Interviewer: The target is the serine/threonine-protein kinase RsbW from Paenibacillus: MSEASGEIHTELLIMHNSDDIVKAMDITRSLAELTGFSEHDCVLLQLVTEEACMNAFEHGCPMGNCEFRISWTVDADAMEITVCQSGEFELQPNREAPLKGGSRGRGLILIQSIMDETRLIPTGIYVSLVMRKGRGHAH

The starting nanobody, numbered sequentially, is: QLQLVESGGGLVQAGGSLRLSCTASGSIRAVGWFRQGPGKEREFVASISWSSGTTYYVDSVKGRFTISRDNAKNTLYLQMNSLKSEDTAVYYCAALAAYSSRGKLHWGKGTRVTVSS

Predicted starting complex, target first:
Amino acid sequence: MSEASGEIHTELLIMHNSDDIVKAMDITRSLAELTGFSEHDCVLLQLVTEEACMNAFEHGCPMGNCEFRISWTVDADAMEITVCQSGEFELQPNREAPLKGGSRGRGLILIQSIMDETRLIPTGIYVSLVMRKGRGHAH
Amino acid sequence: QLQLVESGGGLVQAGGSLRLSCTASGSIRAVGWFRQGPGKEREFVASISWSSGTTYYVDSVKGRFTISRDNAKNTLYLQMNSLKSEDTAVYYCAALAAYSSRGKLHWGKGTRVTVSS
């Protein structure tokens, strides 16, 4: 309908353990509901959130004592979810090819099948998995 | 536990106006209005980010409804103008608490809006 006239709706969660993954999933659903995503897409966004966070825990913090960040940006067209890790990701950054699967073998493929865009972006000592999904149009 | 209390519902003629209020008992991060019409699923109407003031509206209410907030009163408003019969619904307030450890929406009990003829 209109161009991206909406302002960015941004949230941030610092994650330390697996209980925080459930909170992240709940925040994803709450933000998706509050910004007009369909029930179907709310469920899919929850699944993506779980997969991305589990991937970060499994591959990015082998000693179990680092922290992860997840953030949400919602604009008029889409939700963007970013999982940022201060340690190493086992996956290689790749601007031109799909992300490789982790030890679960299928989690990143699932994310790519659900999200419209998926990127792995290195920034200094951090690596971010950026995922974006547009709202479905009405009817 | 965050509590949300809606008020301002009632019976109004088509073309008329009504203002809904939702008062929260604690700190909120984002909040919005949903509605459920007769025989329909609950649907999103409008929302606002508490800190930034960013607003979102479903297409069917753009230009007719205005969401706003009063931070001092911890109160959300929905000004509904040019009401139509399809706006008839129970209107619910829902919020994401600023300090909730769970991240789930909190829901009010709703206020009924009926738009006649």

Designer: All structures and binding outcomes here are computed predictions, not assay measurements.

Interviewer: What does T54N, in the binder's CDR2 loop, do?

Designer: Predicted binding is much weaker. Thr54 rests against target Glu7, whereas the asparagine variant has no reliable placement. Trading a branched side chain for a more polar amide may spoil that fit.

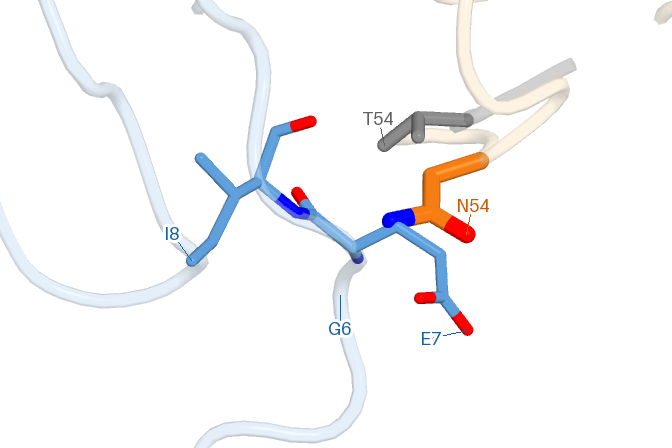
T54N overlaid near target Gly6, Glu7 and Ile8, with the old side chain gray, the new one orange and target residues blue. Throughout, dashed lines are the polar contacts of just the one model drawn; the discussion ignores those that don't recur across predictions.

Interviewer: And R102T, in CDR3?

Designer: It is expected to help, and joins the working design. Arg102 grazes target Lys23 and Asp26; threonine grazes only Lys23, while binder Leu96 gains contact with target Leu31. Removing a long, positive side chain beside a lysine may let the loop settle.

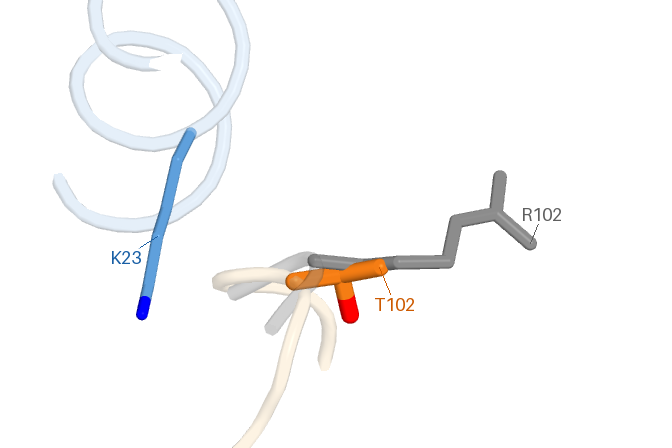
R102T beside target Lys23.

Interviewer: What about T54K+K104D?

Designer: The calculation strongly disfavors it. Thr54 and Lys104 ordinarily meet target Glu7 and Asp26, respectively, but this variant finds no convincing binding position. Asp104 might repel Asp26, though either mutation could be responsible.

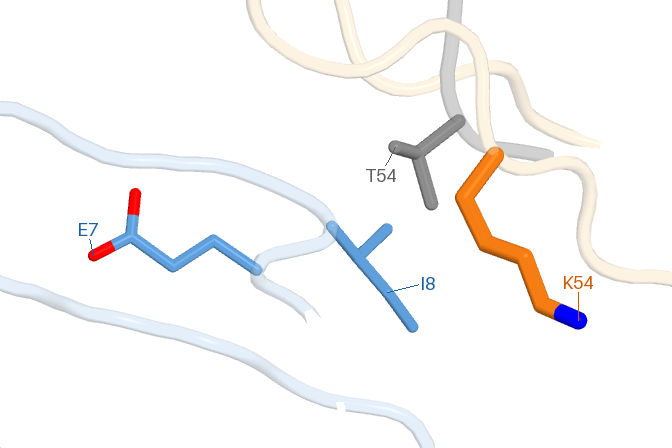
T54K overlaid near target Glu7 and Ile8.

Interviewer: How does S47D, just before CDR2, fare?

Designer: It is expected to hurt badly. Ser47 touches target Leu34 and hydrogen-bonds to its backbone. With aspartate, no dependable complex emerges, perhaps because burying a charge beside leucine is costly.

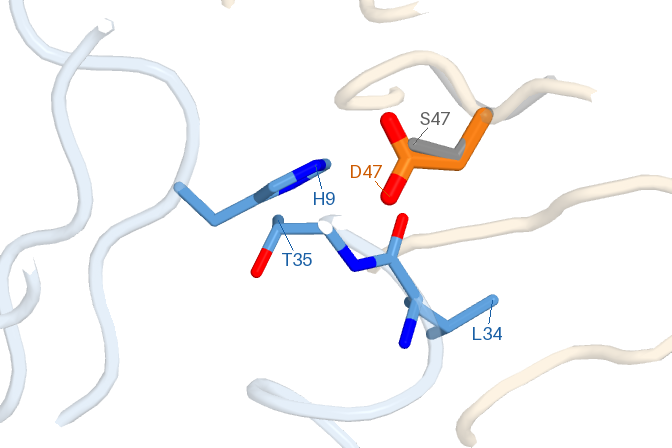
S47D overlaid near target His9, Leu34 and Thr35.

Interviewer: What happens with R29Y+T54A?

Designer: Predicted binding is improved, so both are kept. In CDR1, Arg29's salt bridge to target Glu11 gives way to a tyrosine that only brushes Thr10. Ala54 lies against target Gly6 as well as Glu7, and binder Ser52 gains a hydrogen bond to Glu7's backbone. The smaller alanine may let CDR2 approach more closely, but its effect isn't isolated.

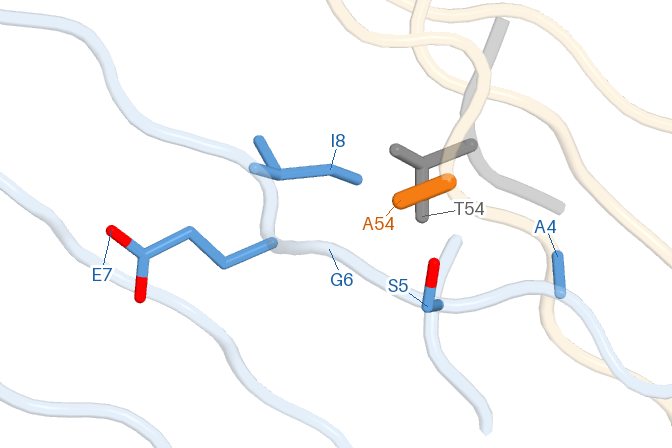
T54A beside the target stretch from Ala4 to Ile8.

Interviewer: And L96Q+T102W?

Designer: Predicted binding is greatly reduced, and the binder's placement becomes uncertain. Glutamine puts a polar group where Leu96 meets target Leu31, and tryptophan adds bulk where Thr102 skims target Lys23 and Asp26. Either could disturb CDR3.

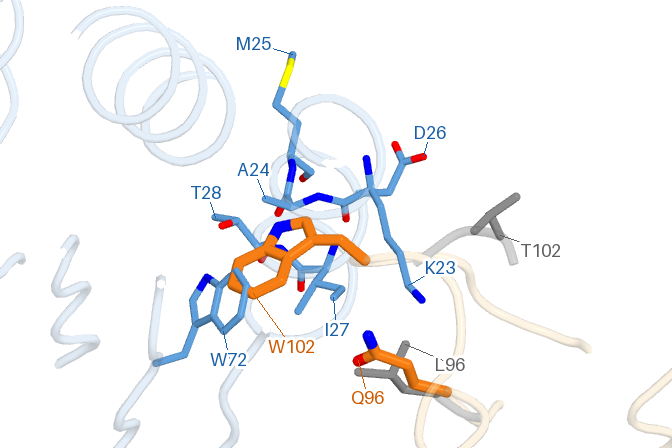
L96Q+T102W overlaid near target Lys23 through Thr28 and Trp72.

Interviewer: What does S52R+L96H give?

Designer: It is expected to reduce affinity sharply. Ser52's bond to target Glu7 and Leu96's hydrophobic contact with target Leu31 are both at stake. Without a trustworthy complex, I can't say which matters more.

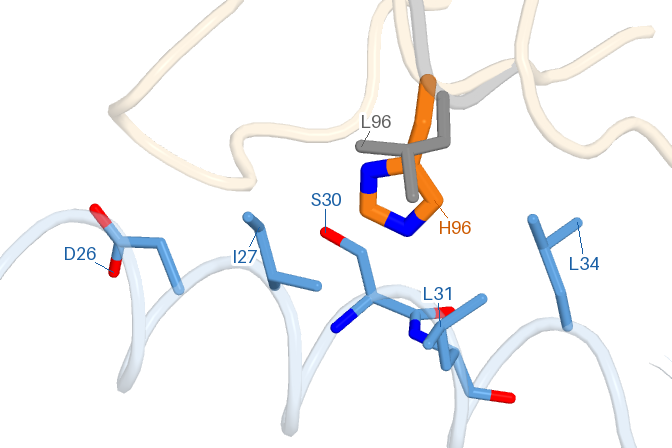
L96H overlaid near target Ile27, Ser30, Leu31 and Leu34.

Interviewer: How about Y29Q+S47V?

Designer: Predicted binding is weaker. Gln29 turns a glancing contact with target Thr10 into packing and a hydrogen bond. Val47 touches target Leu34 and Thr35 but lacks the hydroxyl that bonds to Leu34's backbone. Binder Tyr56 also trades target Thr35 for Ala76. Losing serine's bond may outweigh the gains, though the mutations aren't separated.

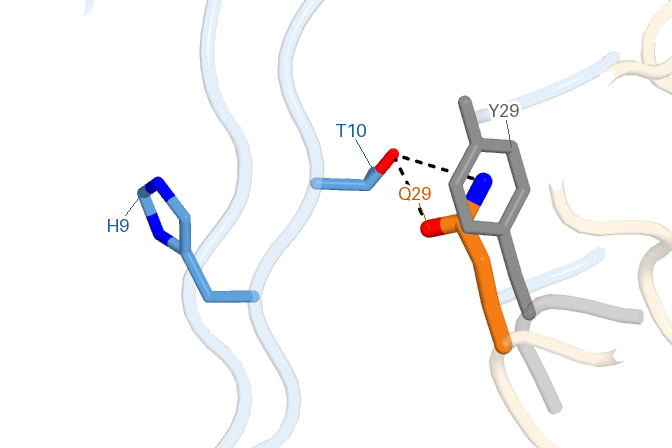
Y29Q beside target His9 and Thr10.

Interviewer: And S47W?

Designer: It is heavily disfavored by the calculation, with no credible docking arrangement. The indole ring is probably too large for serine's place against target Leu34, and the hydroxyl is gone.

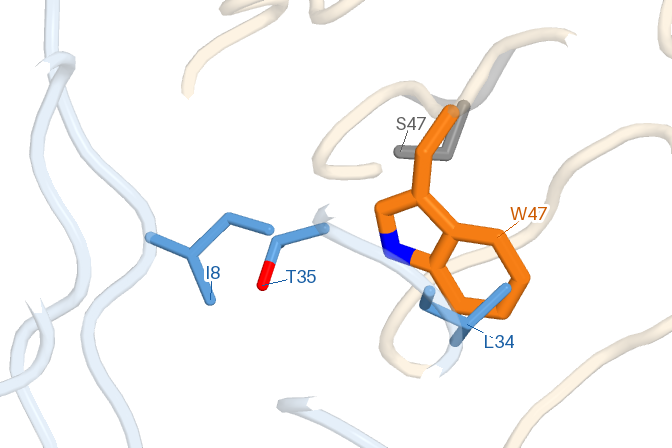
S47W overlaid near target Ile8, Leu34 and Thr35.

Interviewer: What comes of Y56F+G103Q?

Designer: Predicted binding is essentially unchanged, so neither is adopted. Phe56 still meets target Ile8 and Thr35 but loses tyrosine's hydrogen bond to the Val74 backbone. Gln103 keeps glycine's backbone bond to target Ser30 and adds contacts with Lys23, Asp26 and Ile27, while binder Ser100 loses its bond to Lys23. Gains and losses may cancel.

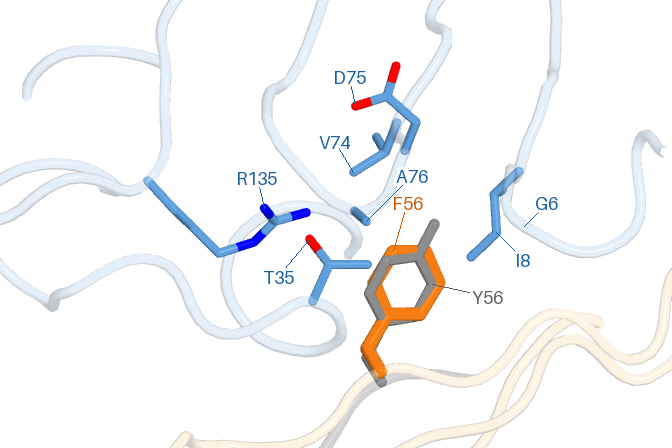
Y56F among target Ile8, Thr35, Val74, Asp75 and Arg135.

Interviewer: What about K104Y?

Designer: It is expected to hurt considerably. Lys104 lies against target Asp26, whereas tyrosine finds no lasting partner and the binder shifts position. That suggests the positive charge helps hold CDR3 on this helix.

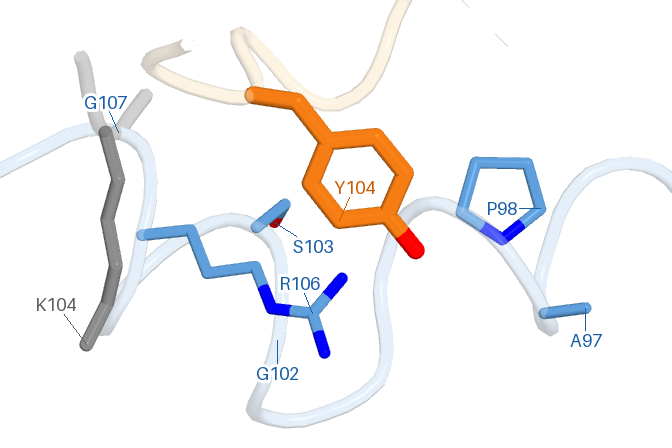
K104Y, with the old binder overlaid on the new pose, near target Ala97, Pro98, Ser103 and Arg106.

Interviewer: And S47R+S101G?

Designer: Predicted binding is far weaker, with no well-defined complex. Arginine brings bulk and charge to Ser47's spot beside target Leu34. Ser101 only brushes target Lys23, but glycine could loosen CDR3, so both may contribute.

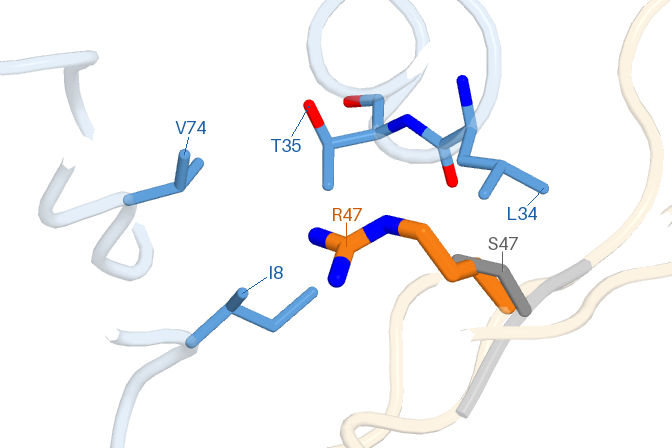
S47R overlaid near target Ile8, Leu34, Thr35 and Val74.

Interviewer: How does Y29T+G103K do?

Designer: The calculation disfavors it by a wide margin. Tyr29 has little contact with target Thr10 to lose, and Gly103 bonds to target Ser30 through its backbone. Lys103 might be repelled by target Lys23, but the variant's placement is too uncertain to show a cause.

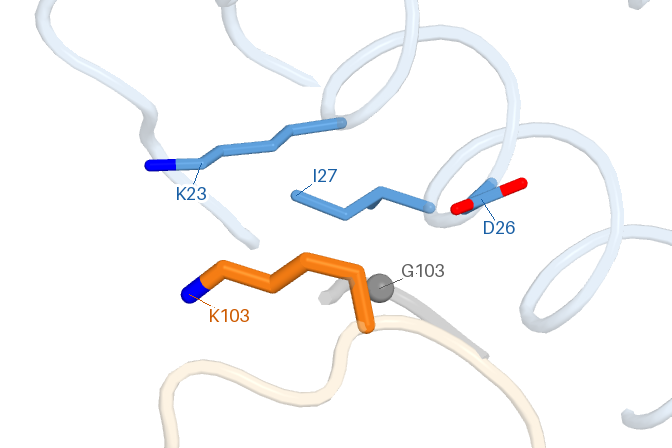
G103K near target Lys23, Asp26 and Ile27.

Interviewer: What does T55F+L96W do?

Designer: It is expected to reduce affinity substantially. Thr55 has no stable partner, whereas Phe55 reaches target Glu3, Ala4 and Ser5. Trp96 keeps leucine's contact with target Leu31 and adds Glu11 and Ile27. These added contacts don't explain the loss.

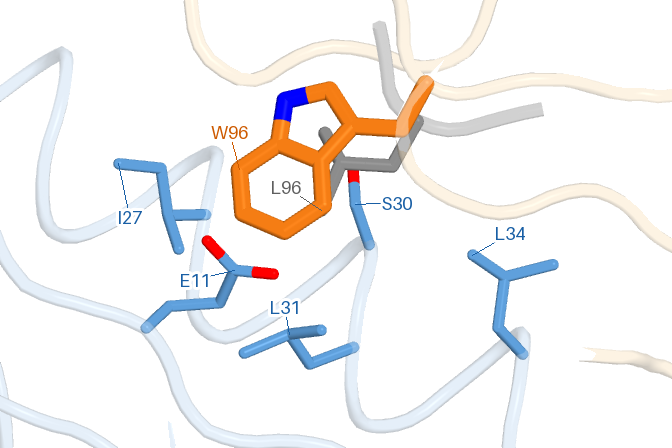
L96W among target Glu11, Ile27, Ser30, Leu31 and Leu34.

Interviewer: And Y29L+S52T?

Designer: Predicted binding is stronger, and both enter the working design. Where tyrosine only grazes target Thr10, Leu29 nestles against Ile8 and Thr10. Thr52 preserves the bond to target Glu7's backbone, and binder Leu96 gains contact with target Ser30. Leucine may fit this strand better, though the credit belongs to the pair.

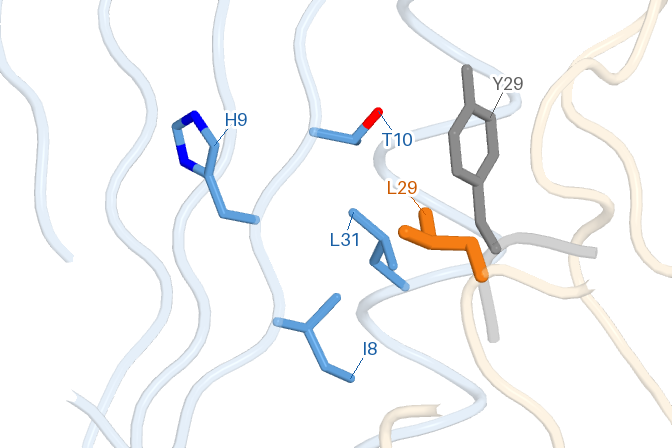
Y29L beside target Ile8, His9, Thr10 and Leu31.

Interviewer: Which design is best overall?

Designer: The one carrying R29L+S52T+T54A+R102T, whose predicted binding is far stronger than the start's, with a confidently modelled interface: QLQLVESGGGLVQAGGSLRLSCTASGSILAVGWFRQGPGKEREFVASISWSTGATYYVDSVKGRFTISRDNAKNTLYLQMNSLKSEDTAVYYCAALAAYSSTGKLHWGKGTRVTVSS

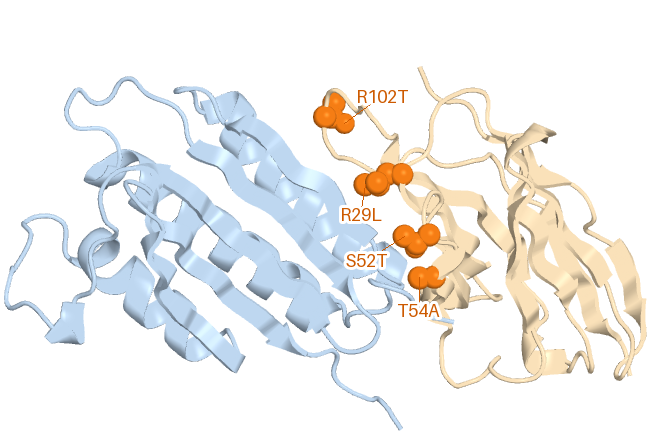
The final complex, with the target pale blue, the binder pale orange and side chains that differ from the start as orange spheres.

Interviewer: What does this target want from a binder?

Designer: The predictions favor hydrophobic cover for the target helix around Leu31 and Leu34, supplied by binder Phe34, Phe44, Leu96 and Leu105. Polar contacts surround it: Ser47 bonds to target Leu34's backbone, the backbones of Gly103 and Leu105 bond to target Ser30, and Lys104 forms a salt bridge with target Asp26.

Along target Gly6 to Thr10, they favor a binder combining leucine at 29, a small hydroxyl side chain at 52 and alanine at 54, with an aromatic ring at 56 against target Ile8 and Thr35. At binder position 102, threonine is preferred to arginine.

They argue against charge or bulk at 47, asparagine at 54 and giving up the lysine at 104. Every variant replacing Leu96 is also disfavored, although each carries a second mutation.